# Designing a nanobody against a Devosia response regulator

The target was a response regulator from an unclassified Devosia, possibly just one domain of the protein. The site lay across two helices and the neighboring strands and loops.

Target sequence: MAAPNKRILVVEDEFMIAMHIEDTLGQLGHQVCLAADVGEARTYLDAGGIDLAIVDYHLQGSTTCGLVQRLNDLKVPFIVCSGTAGLEELGEAFQNSRFLAKPFTTDGLLAAVENAAANSH

Starting nanobody (VHH, 118 residues): QVQLVESGGGLVQAGGSLRLSCAASRSLSRRYIMGWYRQAPGKQRELVADIYSNGNTIYADSVKGRFTIARDNAKNTAYLQMNSLKPEDTAVYYCNAREWGGGRRGLWGQGTQVTVSS

Co-folded model of the target and the binder:
């Protein structure tokens, strides 16, 4: 049960992956804010109106731990994407996070977004 | 390399309109995001609007419905149409162009003053 017109922050530094996510979610009526780094992501969060975030675990050689802590403080639901094998290899800040393994299918992405948007915080 | 030249700022009465322009000195690849930011005295620089190469636009909540960002790739120019201006819109407006995955500072214009009198 999707609520169209969600404002979704997507934090991903690989251009083609970010564009694919934006195209997929945009076709469903969501507004997608694309950020290639933590600074851009914080700028969108500060501007307001973010309903859900999809955050890559690693950006440009660093982890997104600080950003995830900010999302928790703001009570913004989020999904962590990672090519790392599993959640247990992620830092403690991520242990209760929703997880989406890379590579993911379109259906996998959509299911994760629907779950995060509908039932969970 | 690439330089950004801003124009269109000035003094305007509340309720009025202004159009800002930002011309890039060279064509920008589809990996660049262009945007407008503003900084009022004593405040942090904040996002006003971003526009992606695919035409996707993002607005700060404070300007949504009043401001429109557009991009003319043939002229290497971004525009910010500002309607229904309020005194709280008074700030220096900066054009920004940043490359996807560059992860840092991007390119900034020198800023153009917008002053909205009550």
């Amino acid at each position: 049960m999707a609520a169209p017109n969600k404002r979704i922050l997507v934090v991903e530094d690989e251009f083609m992956i970010a564009m694919h996510i934006e195209d997929t979610l945009g076709q469903l009526g969501h507004q997608v804010c694309l950020a290639a780094d933590v600074g851009e992501a914080r700028t969108y969060l500060d501007a307001g109106g973010i309903d859900l975030a999809i955050v890559d675990y690693h950006l440009q050689g660093s982890t997104t731990c600080g950003l995830v802590q900010r999302l928790n403080d703001l009570k913004v639901p989020f999904i962590v994407c990672s090519g790392t094998a599993g959640l247990e290899e992620l830092g403690e800040a991520f242990q209760n996070s929703r997880f989406l393994a890379k590579p993911f299918t379109t259906d996998g992405l959509l299911a994760a977004v629907e779950n995060a948007a509908a039932n969970s915080h | 390399q690439v330089q950004l030249v801003e124009s269109g700022g000035g003094l305007v009465q509340a309720g009025g309109s202004l159009r800002l322009s930002c011309a890039a000195s060279r064509s920008l690849s589809r990996r660049y995001i262009m945007g407008w930011y503003r900084q009022a005295p004593g405040k942090q620089r904040e996002l006003v609007a971003d526009i992606y190469s695919n035409g996707n636009t993002i607005y700060a909540d404070s300007v949504k419905g009043r401001f429109t960002i557009a991009r003319d790739n043939a002229k290497n120019t971004a525009y910010l149409q500002m309607n229904s201006l309020k005194p709280e819109d008074t700030a220096v407006y900066y054009c920004n162009a940043r490359e996807w995955g560059g992860g840092r500072r991007g390119l900034w214009g020198q800023g153009t003053q917008v002053t909205v009198s009550s």

All structures and binding effects here were predicted by computer, not measured in a laboratory. Numbering is sequential along each chain, with no antibody scheme. Each variant was built on, and compared with, the best design up to that point, called the parent sequence. Substituted residues belong to the binder, and the residues they contact belong to the target.

## CDR3 and the surface around the target's Phe15

The first substitution was Trp100→His in CDR3. The starting design had no reliable pose, so the tryptophan had no contacts to assign. The variant ranked better and became the parent sequence. His100 hydrogen-bonded to the Glu12 backbone and lay against Phe15, Ala18, Leu34, Ala35 and Ala36. A flat ring with a polar edge probably suited this hydrophobic patch bordered by exposed backbone.

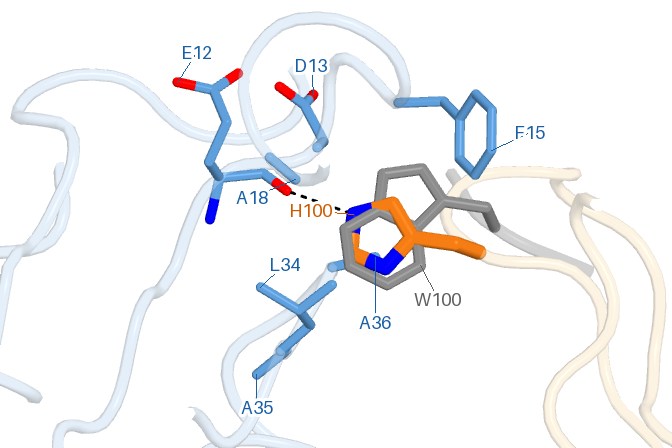
Trp100→His near the target's Glu12, Phe15 and Leu34, with the old side chain gray, the new one orange and target residues blue. Throughout, dashed lines are the polar contacts of just the one model drawn; some don't hold up in repeat predictions, and the text doesn't count them.

His100→Val replaced that ring, which had provided both the Glu12 bond and the packing. Predicted affinity was far lower, and no convincing pose remained. Valine is short and its side chain cannot hydrogen-bond, so hydrophobicity alone was apparently insufficient.

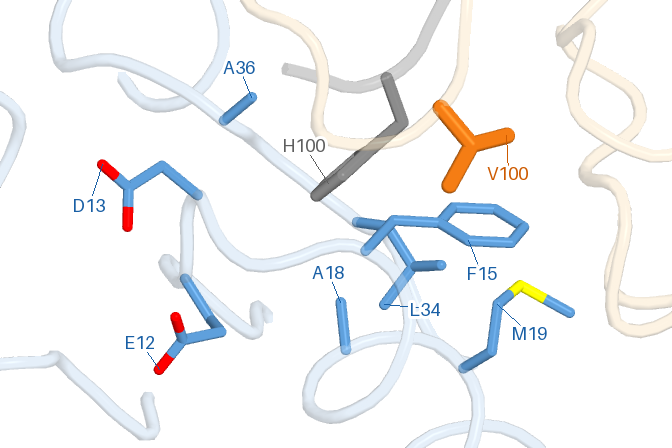
His100→Val, overlaid on the parent's pose, near the target's Glu12, Phe15 and Leu34.

Asn56→Phe/His100→Trp combined a return to tryptophan with a change in CDR2, where Asn56 had hydrogen-bonded to Glu22 and the Val32 backbone. The pair underperformed badly in silico and could not be placed reliably. Phenylalanine lacks asparagine's polar groups, but the reversal at position 100 could have explained the loss by itself.

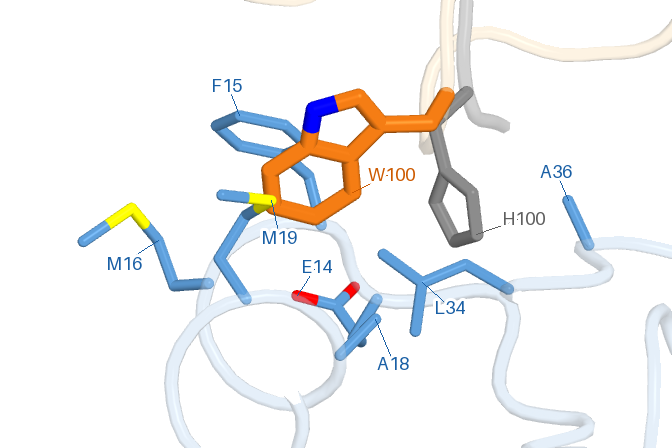
His100→Trp, overlaid on the parent's pose, near the target's Phe15, Met19 and Leu34.

## CDR2 and the target's strands

Thr57→Ala trimmed a residue that bonded to Gln31 through its own backbone. This variant came out ahead in the prediction and was carried forward. Ala57 kept the bond, and the binder's Arg98 gained packing against Glu40. The threonine side chain was evidently dispensable, though the local contacts did not explain the gain.

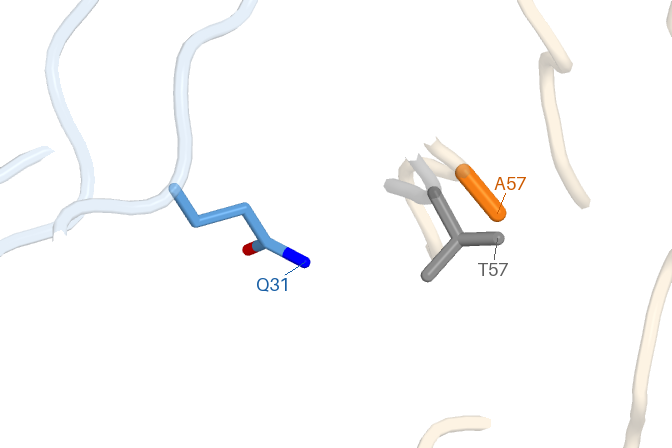
Thr57→Ala beside the target's Gln31.

Asp50→Ile/Tyr59→Leu put aliphatic side chains at two CDR2 positions. Asp50 had hydrogen-bonded to Tyr44, while the backbone of Tyr59 had bonded to Arg7. The variant ranked far worse, with no dependable pose. Losing the carboxylate that partnered the tyrosine hydroxyl was a plausible cause, but neither substitution was tested alone.

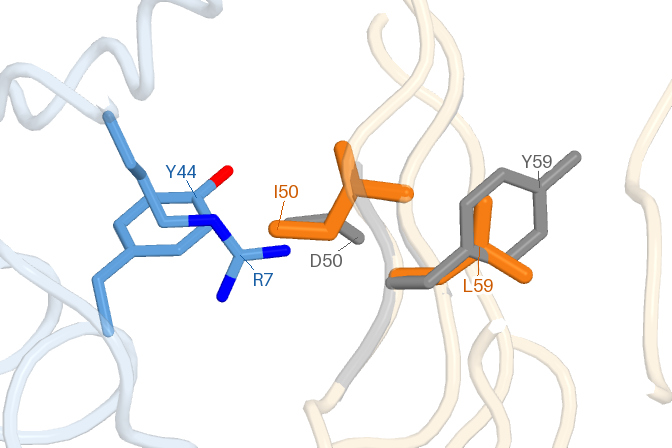
Asp50→Ile/Tyr59→Leu, overlaid on the parent's pose, with the target's Arg7 and Tyr44.

## Position 100 and the neighboring loops

In His100→Trp/Gly106→Gln, the outgoing histidine had bonded to the Glu12 backbone and touched Phe15, Leu34 and Ala36, whereas Gly106 had no lasting contact. The result fell behind the parent sequence in the prediction. Trp100 touched more of the patch but bonded to the Asp13 backbone instead, and Gln106 found no partner. Elsewhere, the binder's Asn56 gained a bond to the Val32 backbone and its Tyr37 lost contact with Thr43. The bulky indole may have placed its donor less favorably, although a cost from Gln106 could not be excluded.

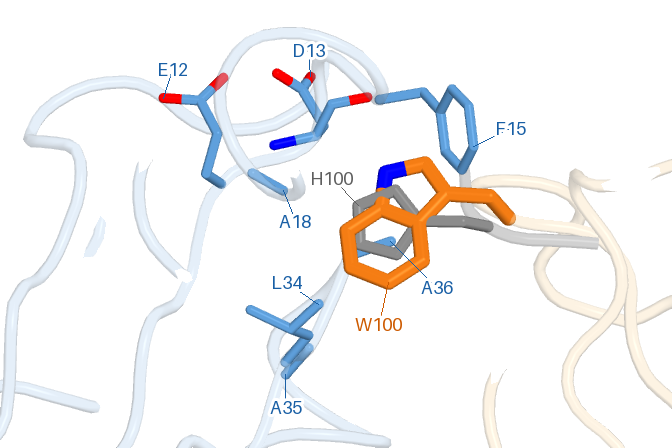
His100→Trp with the target's Glu12, Asp13, Phe15 and Leu34.

Ile58→Val/His100→Tyr paired another ring at position 100 with a shorter residue in CDR2, where Ile58 had rested on Gln31, Cys33 and Tyr44. It outperformed the parent sequence in silico, and both substitutions were kept. Tyr100 hydrogen-bonded to the backbones of Glu12 and Ala35 and covered Phe15, Ala18 and Leu34 through Ala36. Val58 retained Cys33 and Tyr44, while the binder's Asn56 engaged Glu22 and Val32. Tyrosine's combination of ring and hydroxyl was an attractive explanation, but its share could not be separated from valine's.

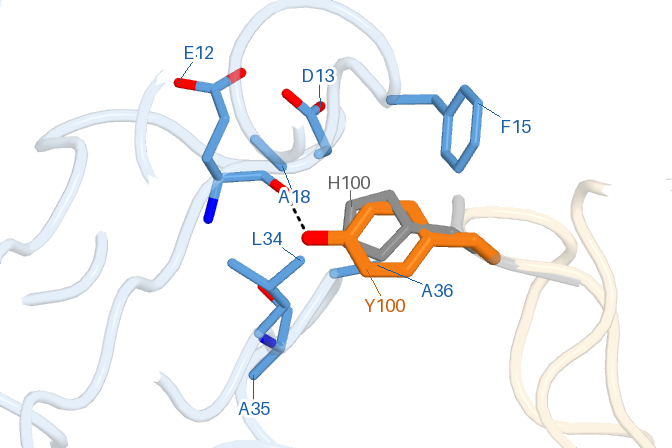
His100→Tyr among the target's Glu12, Phe15, Leu34 and Ala35.

Asn56→Ser/Tyr100→Trp altered that tyrosine along with the asparagine, which had touched Glu22 and bonded to the Val32 backbone. Predicted affinity was lower. Ser56 formed a hydrogen bond with Glu22 but no longer reached Val32. Trp100 covered the same patch as tyrosine, yet exchanged the Glu12 and Ala35 bonds for one to the Asp13 backbone, probably a poor trade.

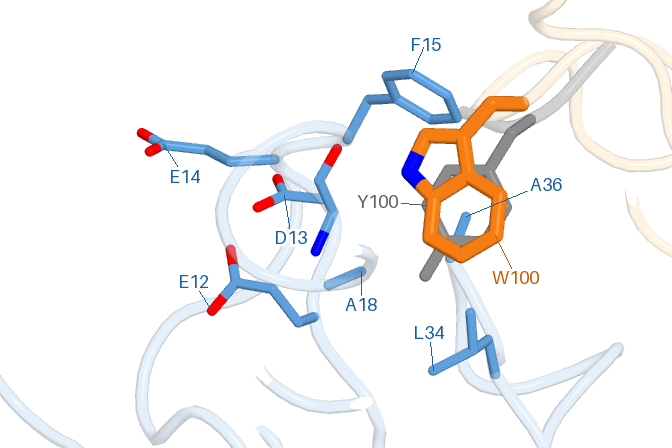
Tyr100→Trp near the target's Glu12, Asp13 and Phe15.

Tyr100→Trp was then made alone, replacing the same ring and its backbone partners. It ranked far worse. The indole again bonded to Asp13, and the binder's Asn56 lost its bond to Val32. Since the packing partners were unchanged, hydrogen-bond geometry seemed to matter more than ring size. The milder loss in the preceding variant suggested that Ser56 had partly cushioned the tryptophan.

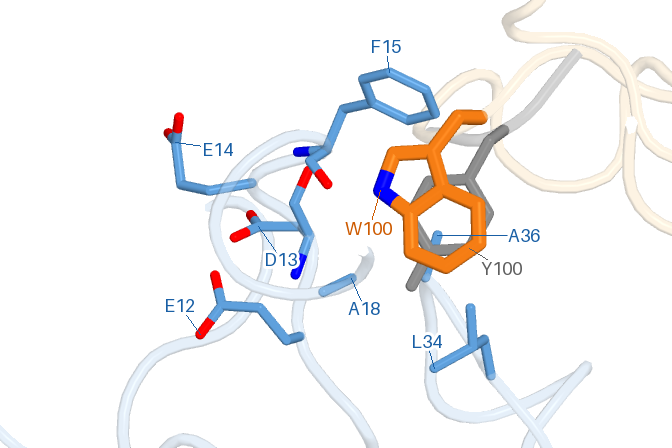
Tyr100→Trp with the target's Asp13, Phe15, Leu34 and Ala36.

Tyr59→Gln/Tyr100→Asp replaced two tyrosines, one bonded through its backbone to Arg7 and the other seated on the Phe15 patch. The variant came out far behind in the prediction and lacked a credible pose. Aspartate offered little hydrophobic surface and would have brought negative charge near the target's Glu12 and Asp13. The effect of Gln59 remained unknown.

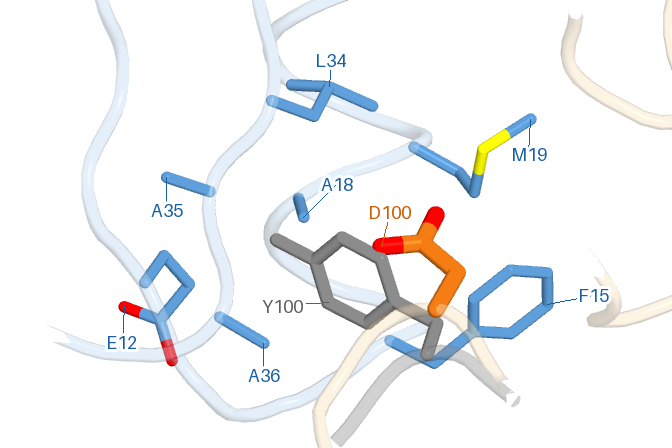
Tyr100→Asp, overlaid on the parent's pose, near the target's Glu12, Phe15 and Ala35.

## CDR1, the CDR3 glycines and the Tyr44 face

Ile33→Met/Gly103→Val changed a CDR1 residue with no persistent contact and a CDR3 glycine that only grazed Asp37. It underperformed by a wide margin in silico. Met33 brushed Leu34 and Tyr44, and Val103 made no stable contact. Meanwhile, the binder's Asp50 lost packing on Tyr44, its Arg98 lost a bond to the same residue, and its Asn56 let go of Val32. Either substitution might have unsettled these neighbors, by crowding them or by restricting the loop.

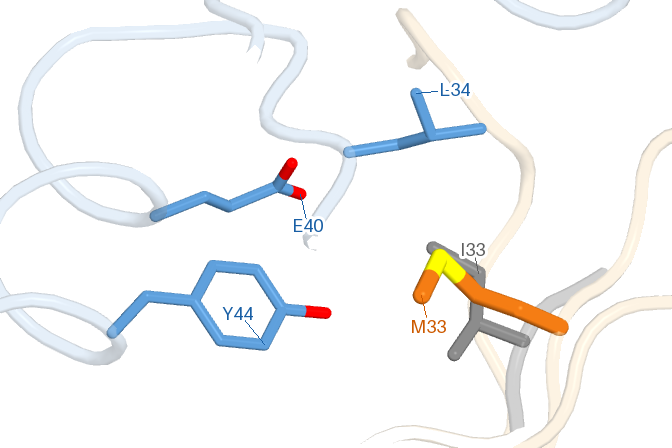
Ile33→Met near the target's Leu34, Glu40 and Tyr44.

Val58→Phe/Gly103→Asn enlarged the valine lying on Cys33 and Tyr44 and again replaced the glycine near Asp37. The ranking was essentially unchanged, so the parent sequence stayed. Phe58 extended its contacts to Arg7 and Ala47, while Asn103 had no regular partner. Position 58 appeared to have room for a larger hydrophobic group, but the extra contact brought no net benefit in this pairing.

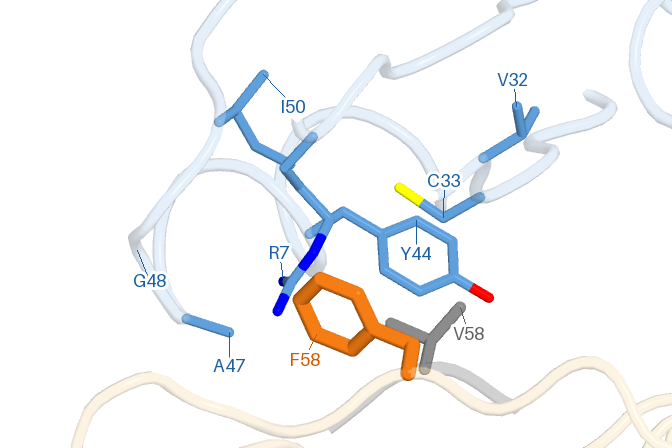
Val58→Phe with the target's Arg7, Cys33, Tyr44 and Ala47.

Gly101→His added a side chain beside the binder's Tyr100, where glycine had lightly touched Asp13, Ala36 and Gln60. Predicted affinity was much lower. His101 packed against Asp13 and bonded to its backbone, but the binder's Asp50 lost packing on Tyr44 and its Asn56 lost the Val32 bond. Glycine's small size or flexibility may have been needed for CDR2 and CDR3 to seat together.

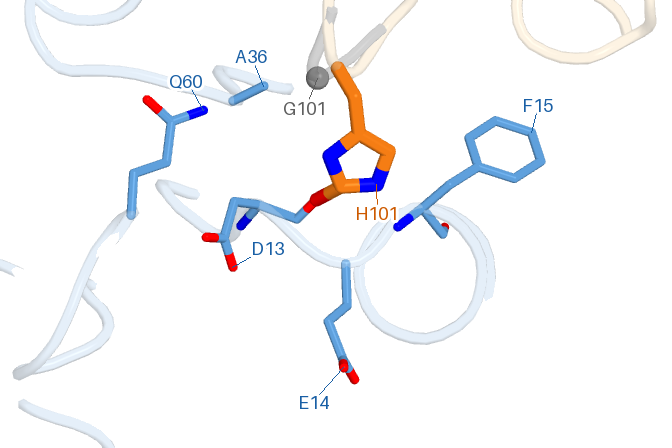
Gly101→His near the target's Asp13, Ala36 and Gln60.

## The charged rim and the hydrophobic patch

Asn54→Ser/Tyr59→Asp changed two points along CDR2. Asn54 had touched Met19 and hydrogen-bonded to Glu22, and Tyr59 had held Arg7 only through its backbone. This variant ranked better and became the parent sequence. Ser54 kept the Glu22 bond without the Met19 contact, while Asp59 kept the backbone bond and added a salt bridge to Arg7. Charge pairing was the likelier source of the gain, although the substitutions were not separated.

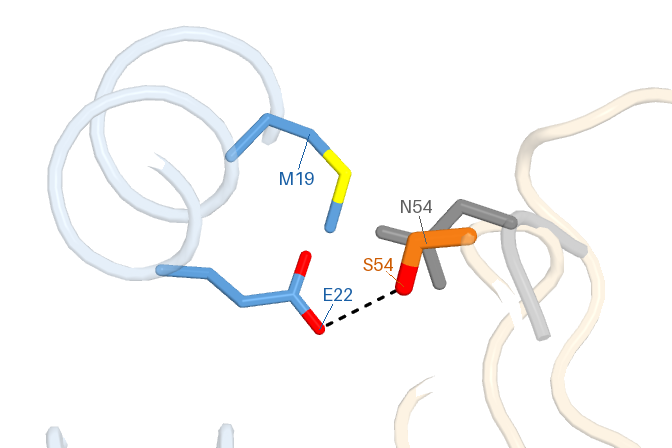
Asn54→Ser with the target's Met19 and Glu22.

Tyr100→Asn/Gly103→Val replaced the ring on the Phe15 patch and a glycine that now had no consistent contact. The prediction put it far behind, without a trustworthy pose. Asparagine can donate hydrogen bonds but probably lacked tyrosine's reach and surface. Val103 had also appeared in an earlier large loss, so it may have contributed.

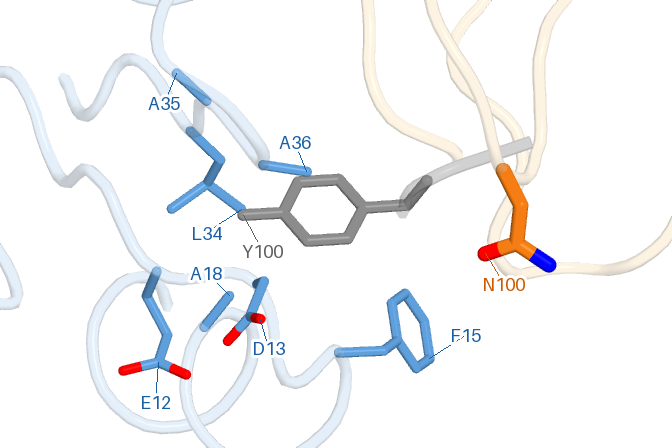
Tyr100→Asn, overlaid on the parent's pose, near the target's Glu12, Phe15 and Leu34.

Arg31→Val/Arg104→His removed two arginines: Arg31 in CDR1 had leaned on Phe15, and Arg104 in CDR3 had no steady partner. The variant performed about level in silico and was not kept. Val31 lost contact, and His104 skimmed Gly39 and Glu40. The binder's Tyr32 picked up Phe15 and a bond to Glu22, while its Asn56 and Arg98 lost their bonds to Val32 and Tyr44. These shifts may have roughly canceled, and neither arginine looked essential.

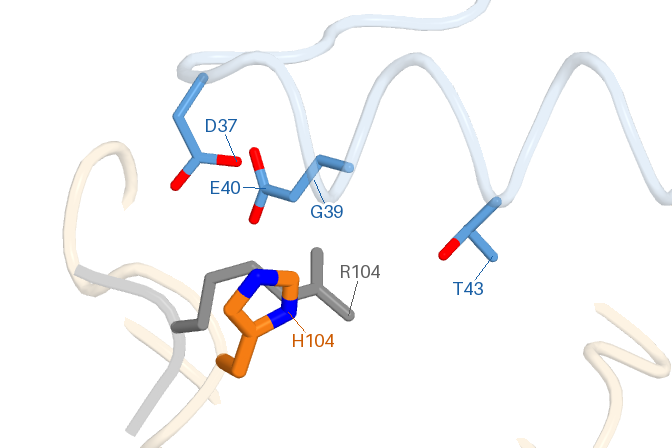
Arg104→His near the target's Asp37, Gly39 and Glu40.

Tyr52→Trp/Tyr100→Leu exchanged the two tyrosines that contacted Leu34. Besides packing there, Tyr52 had hydrogen-bonded to the Leu34 backbone and to Tyr44, and Tyr100 had bonded to the Glu12 and Ala35 backbones. Predicted affinity was far lower, and the pose became uncertain. Both hydroxyls were gone, and the leucine echoed the earlier valine result, though the cost of Trp52 could not be isolated.

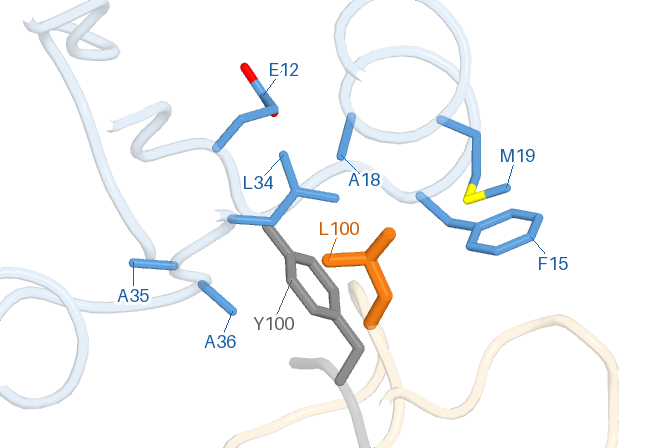
Tyr100→Leu with the target's Glu12, Phe15, Leu34 and Ala35.

Asn56→Tyr/Asp59→Tyr introduced rings where asparagine had bonded to Glu22 and the Val32 backbone and aspartate had paired with Arg7. It ranked far worse. Tyr56 kept the Val32 bond but only packed against Glu22, and Tyr59 scarcely reached Arg7. The binder's Ser54 and Ala57 also lost their bonds to Glu22 and Gln31. Because earlier parents had accommodated Tyr59, bulk at position 56 may have displaced CDR2, compounding the loss of the salt bridge.

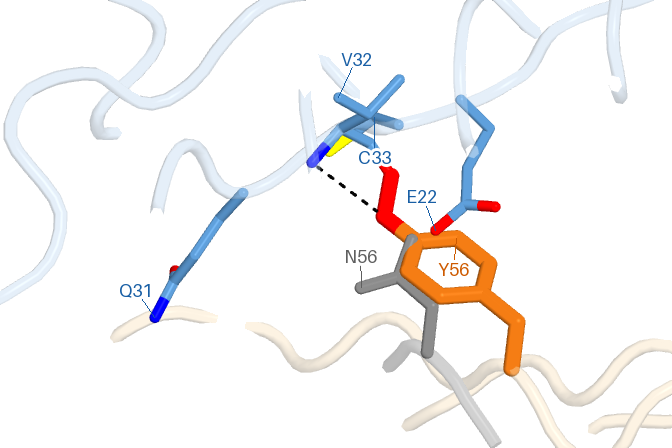
Asn56→Tyr with the target's Glu22, Gln31, Val32 and Cys33.

## The whole interface

The best design carried Asn54→Ser/Thr57→Ala/Ile58→Val/Tyr59→Asp/Trp100→Tyr. It ranked far better than the start, and its predicted interface was moderately confident.

Final nanobody: QVQLVESGGGLVQAGGSLRLSCAASRSLSRRYIMGWYRQAPGKQRELVADIYSSGNAVDADSVKGRFTIARDNAKNTAYLQMNSLKPEDTAVYYCNAREYGGGRRGLWGQGTQVTVSS

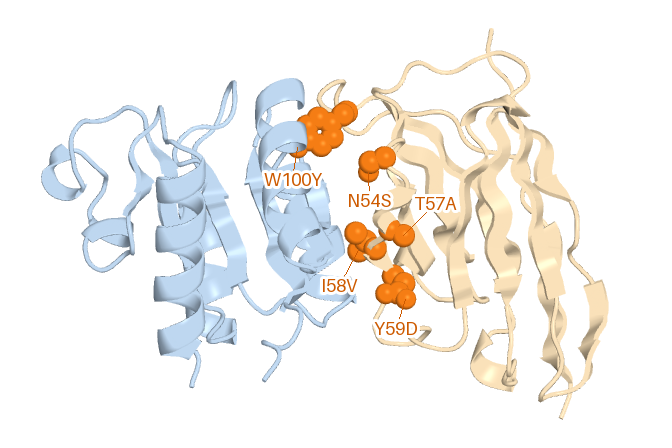
The final complex, with the target pale blue, the binder pale orange and side chains that differ from the start as orange spheres.

The predictions most clearly favored a single aromatic ring with a hydrogen-bond donor at binder position 100, covering the target's Phe15, Ala18 and Leu34 through Ala36 while reaching the Glu12 backbone. Tyrosine did this in the best design, and histidine also served. Tryptophan, valine, leucine, aspartate and asparagine appeared only in poorer designs, the last three always alongside another substitution. Glycine was preferred to histidine at position 101.

Along CDR2, the predictions favored small polar residues at 54 and 56 facing the target's Glu22, and alanine over threonine at 57, where the backbone made the contact. The best design also had a hydrophobic residue at 58 against Cys33 and Tyr44, and an acid at 59 beside Arg7. The binder's Asp50, Tyr52 and Arg98 hydrogen-bonded to Tyr44, and Arg98 formed a salt bridge with Glu40. Its framework added Leu47 against Thr43 and Tyr44, and Asp61 paired with Arg7, though neither these nor Arg98 were varied.

On the weaker evidence of paired substitutions, the predictions argued against aromatic bulk at 56, valine at 103 and stripping the polar groups around the target's Tyr44. Overall, they favored keeping the CDR2 and CDR3 hydrogen bonds in place together over simply adding contact surface.